# Side-chain changes in a minibinder against a bacterial nucleotidyltransferase

Target nucleotidyltransferase: MIDISSLKKAAASLERAVSRAKQSPRDTELRDAVIQRFECTYELCWKMLKRQLEAESANPSEIDGLSFKDLLRQGAERGIVRDVEVWFVYRDQRNITAHVYDEKKAASVYQTACQFLEDAQLLLKALEGRQK

Starting minibinder, 90 residues: DDDENKRRIKNIIEDVEVLIEVLEFFVEDDDDADTKDLLKLAKLFLKKAKRVAKGGGDPSEVKEVEEEFRKIRKALRKLLRKDYDDDDDD

Modelled complex:
Amino acid sequence: MIDISSLKKAAASLERAVSRAKQSPRDTELRDAVIQRFECTYELCWKMLKRQLEAESANPSEIDGLSFKDLLRQGAERGIVRDVEVWFVYRDQRNITAHVYDEKKAASVYQTACQFLEDAQLLLKALEGRQK
Amino acid sequence: DDDENKRRIKNIIEDVEVLIEVLEFFVEDDDDADTKDLLKLAKLFLKKAKRVAKGGGDPSEVKEVEEEFRKIRKALRKLLRKDYDDDDDD
């Protein structure tokens, strides 16, 4: 139905980055890698969700016009997204990645990215189950 | 320090490979000229980063690669901000 291979690769890359950073928690280069892969994986999650909902909808153009929040709510209605509110937190943290020159903000985004990995993997699993 | 620079360049190569996957997906999703231009820049940058890695990761070349990658990341963030800031105010 839709090709989720890019999300698979991005989630796997994020998982490796998180594992490395946890082994060396003072290494800011490893932290920066986690933040970067969080940004990329997050974008793929929301765009893949949109493609899945378009593929399932009788009127895909209604999906095209949805805000991020409404897209997540529809994902939850269909059992693809488990916790809409946590995804709003991920969006807020993704938005501050433009300001990670601030050490406090970088640490905050890193912490969120580590939590996000689990939800990205759950979303990927839900999408995989719907590709039949 | 030479080991540090080799590690930094390898991390950048991994990062830009993921970024290229994202940009290829976005080009398929929306045939946007700015996205296509950034994808082309990212691919050229990847070739340069790989040459620097093969050349042993000279510190001044690694620094140059890092500065270029920062610009690419900035450009990506601008593209992403165009797509959702207004849509998220529901």
């Amino acid at each position: 139905m839709i090709d989720i291979s890019s999300l698979k690769k991005a989630a796997a890359s994020l998982e490796r980055a998180v594992s490395r950073a946890k082994q060396s928690p003072r290494d800011t280069e490893l932290r920066d890698a986690v933040i970067q892969r969080f940004e990329c994986t997050y974008e793929l999650c929301w765009k893949m969700l949109k493609r899945q909902l378009e593929a399932e909808s009788a009127n895909p153009s209604e999906i095209d016009g949805l805000s991020f929040k409404d897209l997540l709510r529809q994902g939850a209605e269909r059992g693809i997204v488990r916790d809409v509110e946590v995804w709003f937190v991920y969006r807020d943290q993704r938005n501050i990645t433009a300001h990670v020159y601030d050490e406090k903000k970088a640490a905050s985004v890193y912490q969120t990215a580590c939590q996000f990995l689990e939800d990205a993997q759950l979303l990927l699993k839900a999408l995989e189950g719907r590709q039949k | 320090d030479d080991d540090e620079n080799k590690r930094r360049i390898k991390n950048i190569i991994e990062d830009v490979e993921v970024l290229i996957e994202v940009l290829e997906f976005f080009v398929e999703d929306d045939d946007d000229a700015d996205t296509k231009d950034l994808l082309k820049l990212a691919k050229l940058f990847l070739k340069k980063a790989k040459r620097v890695a093969k050349g042993g990761g000279d510190p001044s070349e690694v620094k140059e690669v890092e500065e270029e990658f920062r610009k690419i990341r900035k450009a990506l963030r601008k593209l992403l901000r165009k797509d959702y800031d207004d849509d998220d105010d529901d």

The site was largely helical, with a nonpolar patch (target A10, C40, L44 and M48) bordered by charged residues, including R37, E39, E43, K47 and R51. Binder helix 1 lay across this patch, helix 3 ran past target Q36, E39 and E43, and the binder's acidic tail reached toward target R91.

All structures and binding effects described here were predicted computationally, and none is an experimental finding. Each trial was built on, and compared with, the best design at that point, called the template.

## 1. F26Y

F26Y, in helix 1, left predicted binding about the same. Binder F26 had rested against target E43 and K47; the tyrosine kept the K47 contact and hydrogen-bonded to E43. In the tail, binder D89 gained a salt bridge to target R91, while D90 lost one to target K69. The new hydrogen bond may only have repaid the cost of displacing water. F26 was retained.

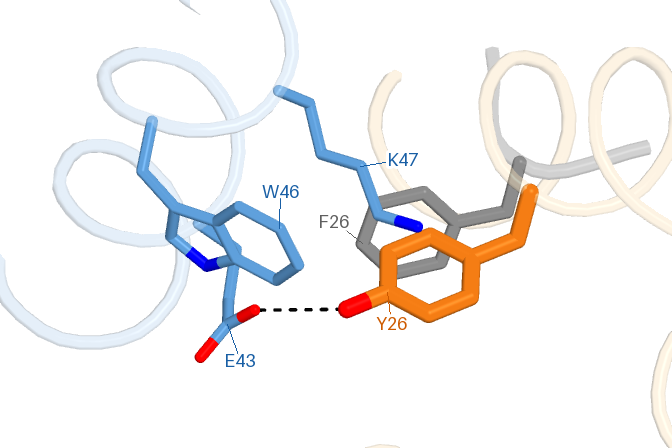
F26Y with target E43, W46 and K47, showing the old side chain in gray, the new one in orange and target residues in blue. Each close-up shows one of several predicted models, with close polar atoms joined by dashes; only those that persist from model to model count as bonds in the text.

## 2. E4D

E4D ranked level with the template and was not adopted. Neither acid, near the start of helix 1, made a lasting contact with the target, so shortening the side chain presumably altered little at the interface.

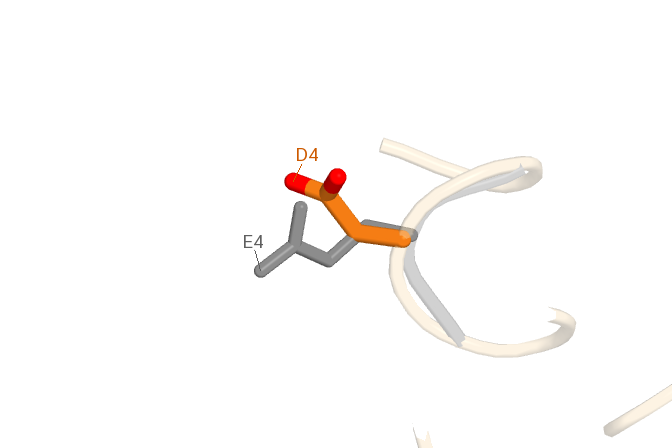
E4D, with the old binder overlaid on the new pose and no target residue near enough to draw.

## 3. R77W

R77W, in helix 3, was predicted to bind worse. The arginine had formed a salt bridge with target E39 and a hydrogen bond to the backbone of target T97. Tryptophan instead lay against target R94, N95 and A98, and binder D90 lost its pairing with target K69. The ring's packing apparently could not replace the arginine's polar bonds, and R77 stayed.

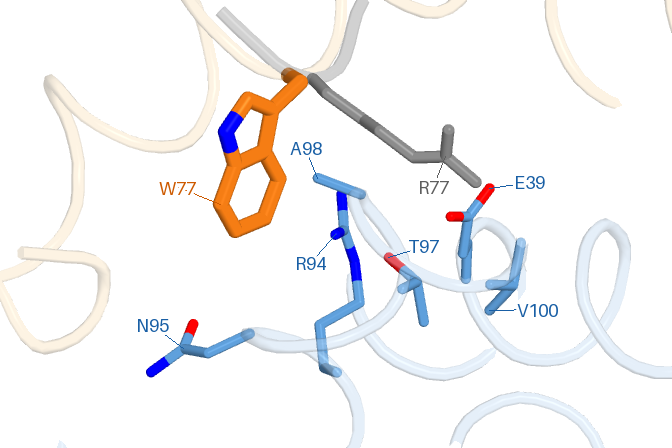
R77W among target E39, R94, N95, T97 and A98.

## 4. E4Q

E4Q had no appreciable effect on expected affinity. Like glutamate and aspartate, glutamine found no stable partner on the target, suggesting that charge mattered as little as length here. The template was unchanged.

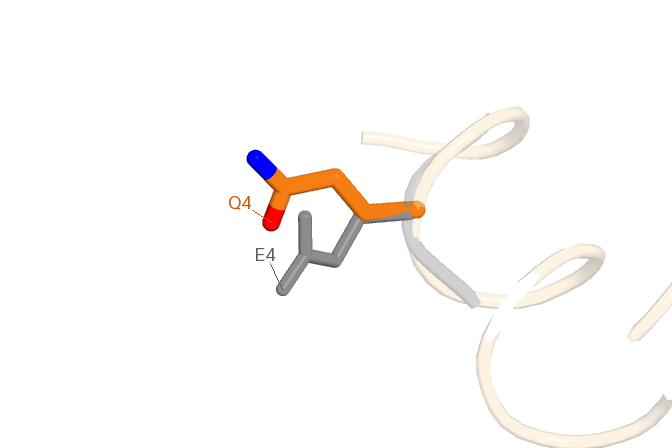
E4Q, with the earlier binder superposed on the new pose and no target residue within drawing range.

## 5. D15L

D15L, in helix 1, was expected to reduce affinity and was discarded. Aspartate had touched target Q36 and formed a salt bridge with target R37; leucine touched both but offered no polar bond. Binder V18 also lost contact with target C40, and binder E21 its hydrogen bond to target S6. Target R37 probably favored a polar neighbor here.

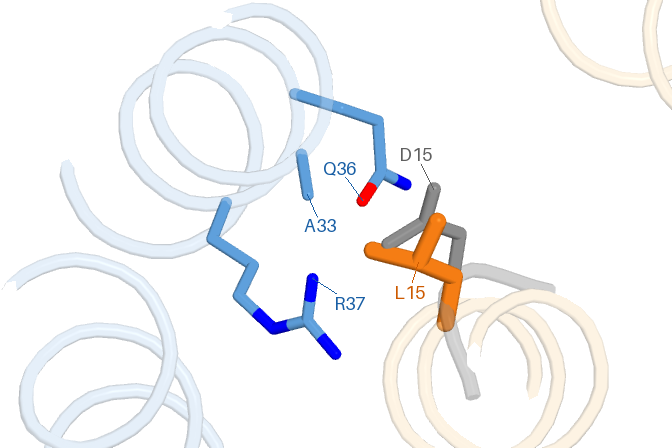
D15L beside target A33, Q36 and R37.

## 6. V22L

V22L, in helix 1, was predicted to bind better and entered the template. Valine had contacted target C40 and L44, and leucine kept both while reaching E43, plausibly filling the nonpolar patch more completely. Binder N11 gained a hydrogen bond to target R37, although binder F26 lost its contact with target E43, and D90 its salt bridge to target K69.

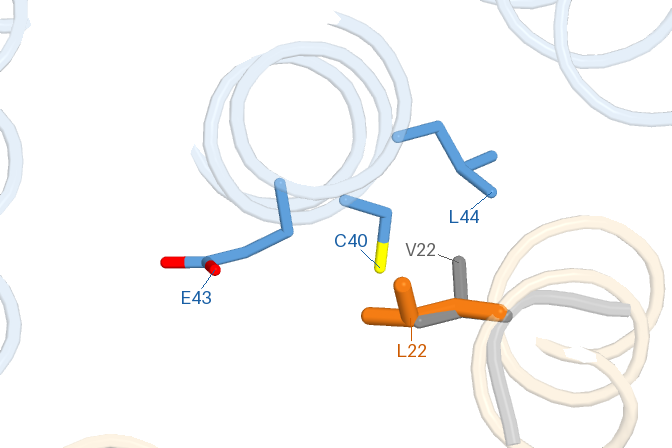
V22L with target C40, E43 and L44.

## 7. D88E

The tail mutation D88E ranked about the same as the template, which was kept. Aspartate had formed a salt bridge with target R91, whereas glutamate held no consistent contact. That pairing may have been worth little, as is common in exposed, flexible segments.

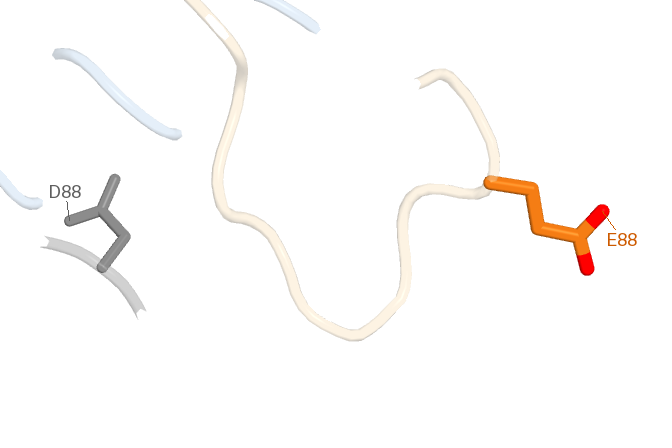
D88E, with the old binder laid over the new pose and no target residue close enough to show.

## 8. E21D + Y84F

E21D + Y84F ranked worse, and neither mutation was kept. In helix 1, binder E21 had hydrogen-bonded to target S6 and paired with target K9; the shorter aspartate only grazed them. In the tail, Y84 had hydrogen-bonded to target E43 and R94 and lain against R94 and N95; phenylalanine, lacking the hydroxyl, met target W46 instead. Binder V18, L22 and R77 also lost some packing. Either mutation could have been responsible.

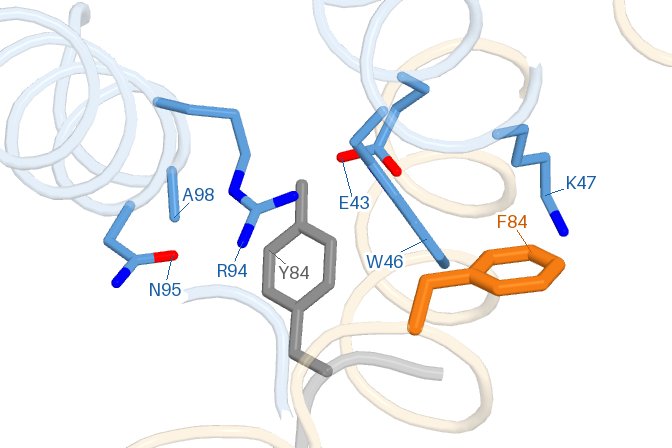
Y84F among target E43, W46, R94 and N95.

## 9. D88Y

Predicted binding was essentially unchanged by D88Y, so D88 remained. The tyrosine leaned against target R91 in place of the salt bridge. Together with D88E, this suggested that the tail position had no strong chemical preference.

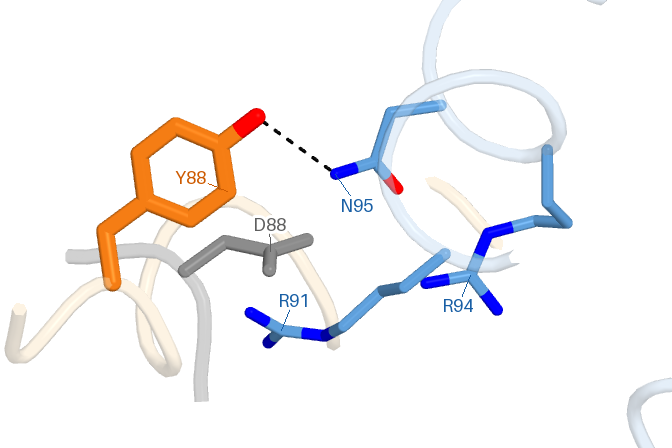
D88Y near target R91, R94 and N95.

## 10. D87A

D87A was expected neither to enhance nor to reduce affinity, and was not carried forward. The backbone of binder D87 had hydrogen-bonded to target R91, while alanine made no persistent contact. Again, a link between the tail and R91 appeared dispensable.

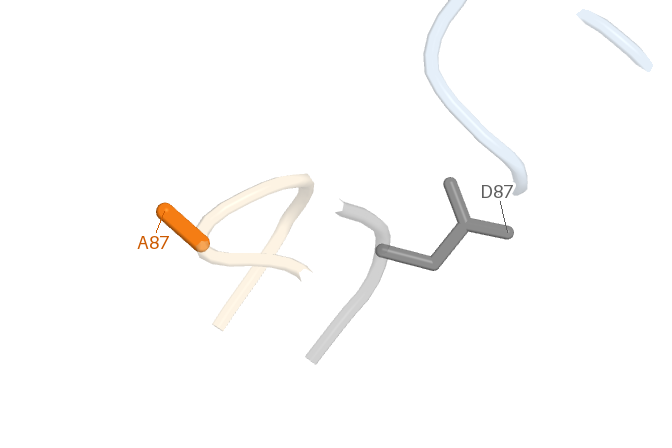
D87A, with the old binder superposed on the new pose and no target residue near enough to appear.

## 11. V18Y

V18Y, in helix 1, was predicted to bind far worse and was rejected. Valine had sat against target A10 and C40; tyrosine contacted target K9, A10, S13 and R37, and the binder shifted on the site. Binder R8 lost its salt bridge to target E29, which paired with binder R70 instead, and binder N11 lost its hydrogen bond to target R37. The ring was probably too large for the space that valine had filled.

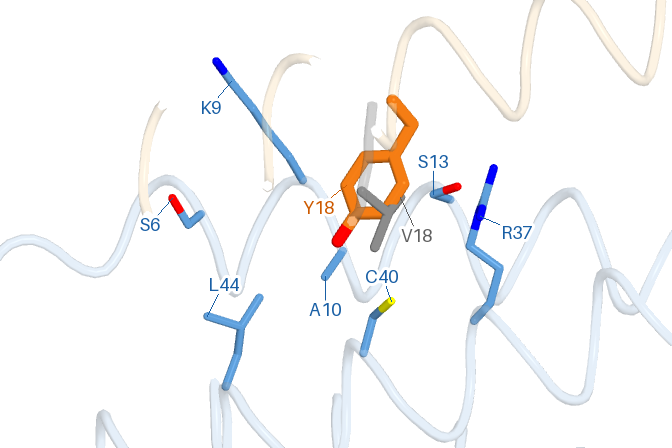
V18Y surrounded by target K9, A10, S13, R37 and C40.

## 12. R7Q + L80F

R7Q + L80F was expected to reduce affinity, and the template stood. In helix 1, R7 had formed a salt bridge with target D27, whereas glutamine scarcely reached target R20. In helix 3, phenylalanine kept leucine's contact with target E43 and added E39. Binder R8, N11 and L22 lost interactions with target E29, R37 and E43, respectively. The effects of lost charge and added bulk could not be separated.

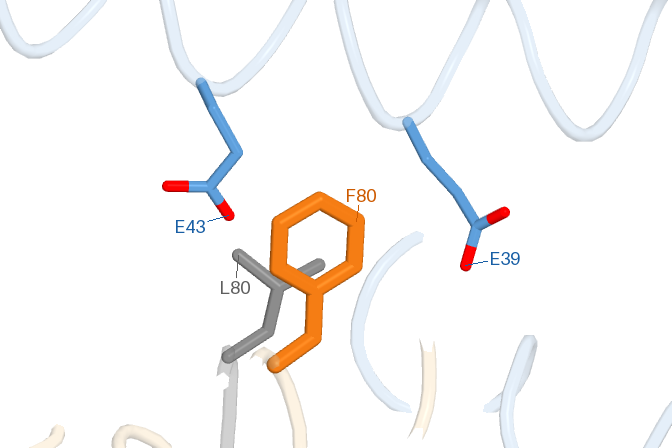
L80F beside target E39 and E43.

## 13. D15E + R81N

D15E + R81N ranked far worse and was dropped. Glutamate preserved the salt bridge to target R37, but its packing moved from target Q36 to A33 and R37. In helix 3, R81 had no stable contact in this template, and asparagine only brushed target A98. Binder R8 and R77 lost packing against target E29 and A98, respectively. These modest changes did not explain so large a decline, and neither mutation was tested alone.

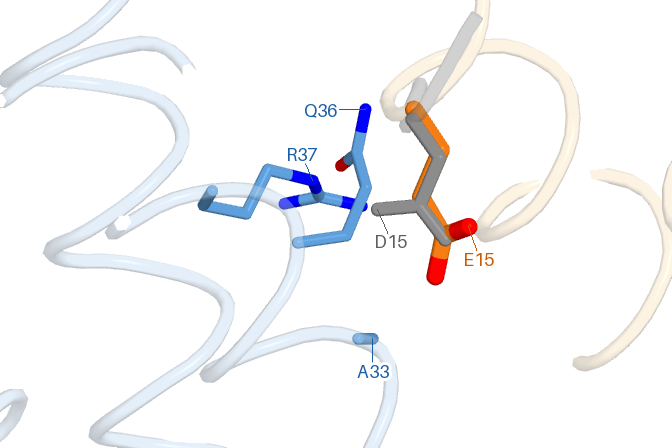
D15E with target A33, Q36 and R37.

## 14. R73Y

R73Y, in binder helix 3, was expected to enhance affinity and joined the template. Arginine had contacted target Q36 and formed a salt bridge with target E39. Tyrosine packed against both and hydrogen-bonded to E39 and to the Q36 backbone. Binder F69 also gained contact with Q36, while binder R77 lost contact with target A98. A rigid ring with a polar tip seemingly suited this surface better than a flexible, charged chain.

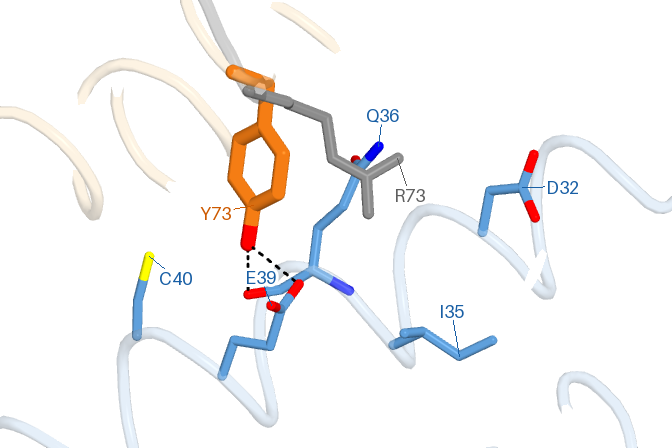
R73Y among target D32, I35, Q36, E39 and C40.

## 15. D15T + L46V

With D15T + L46V, the design was predicted to bind better and became the template. Threonine exchanged aspartate's salt bridge to target R37 for a hydrogen bond and nestled against target Q36 and R37. Binder position 46, in helix 2, engaged the target neither before nor after. A short, polar residue at position 15 would fit the leucine and glutamate results too, but a contribution from L46V could not be excluded.

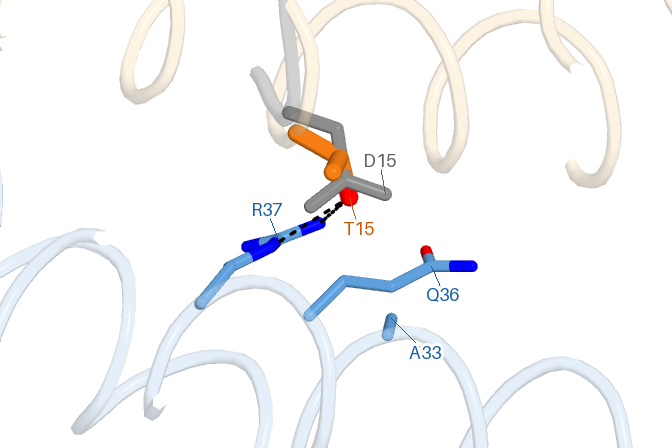
D15T next to target A33, Q36 and R37.

## 16. D89Q

D89Q made no clear difference to the ranking and was set aside. This tail aspartate had only skimmed target R91, and glutamine had no regular partner. Binder D88 gained a hydrogen bond to target N95 as Y84 lost one to target R94, changes that may have offset each other.

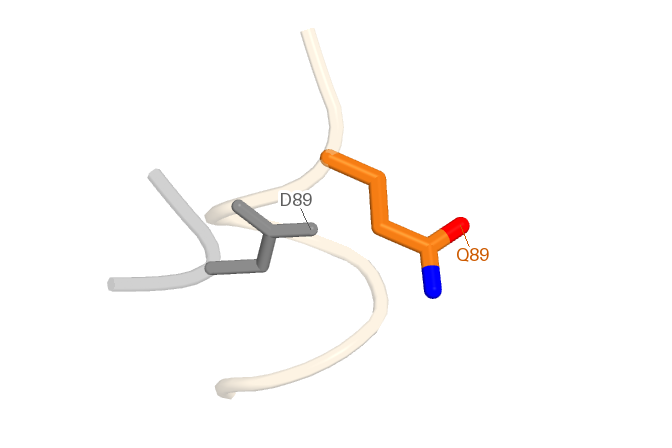
D89Q, with the previous binder overlaid on the new pose and no target residue within drawing distance.

## 17. D29E

D29E, in binder helix 1, was predicted to bind about as well as the template and was not adopted. The salt bridge moved from target R51 to K47, against which the glutamate also rested, and binder D90 gained contact with target K69. Trading one basic partner for another appeared to be an even exchange.

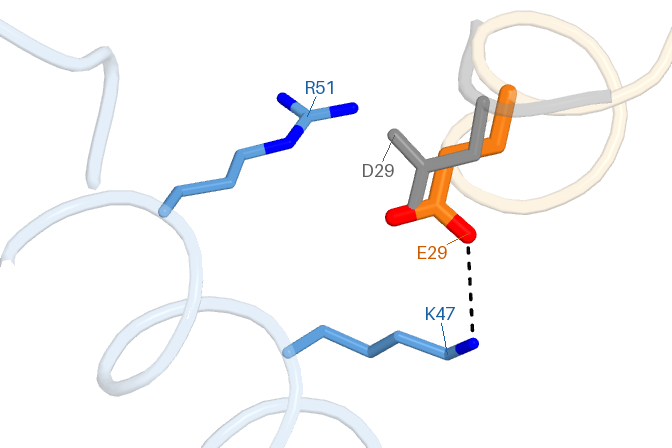
D29E with target K47 and R51.

## The final design and the target's preferences

The best design, from trial 15, carried D15T + V22L + L46V + R73Y. It was predicted to bind far better than the starting design, and its interface was modelled with confidence.

Final sequence: DDDENKRRIKNIIETVEVLIELLEFFVEDDDDADTKDLLKLAKLFVKKAKRVAKGGGDPSEVKEVEEEFRKIYKALRKLLRKDYDDDDDD

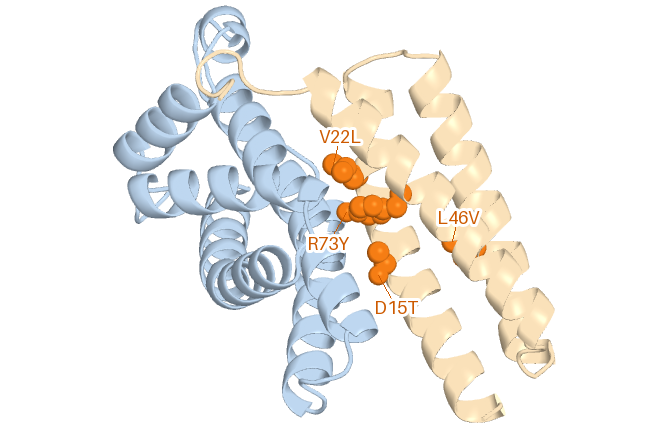
The final complex, with the target in pale blue, the binder in pale orange and side chains that differ from the start as orange spheres.

The predictions favored a closely sized nonpolar core on binder helix 1: a small residue such as V18 against target A10 and C40, and leucine at position 22 against target C40, E43 and L44. Binder F25, never varied, extended this core over target L44 and M48. At binder position 15, they pointed to a short, polar side chain able to bond with target R37, although threonine was only tested alongside L46V.

On helix 3, the predictions favored tyrosine at position 73 against target Q36 and E39, and arginine at position 77 linking target E39 to the T97 backbone. Binder E21 and Y84 supplied peripheral polar bonds that seemed worth preserving, on the evidence of a paired trial.

The changes to avoid, by these predictions, were a bulky ring at binder position 18, a purely nonpolar residue at 15 and an aromatic replacement for R77, along with the pairs D15E + R81N, R7Q + L80F and E21D + Y84F. The mutations tried at binder positions 4, 26, 29 and 87 to 89 made little predicted difference.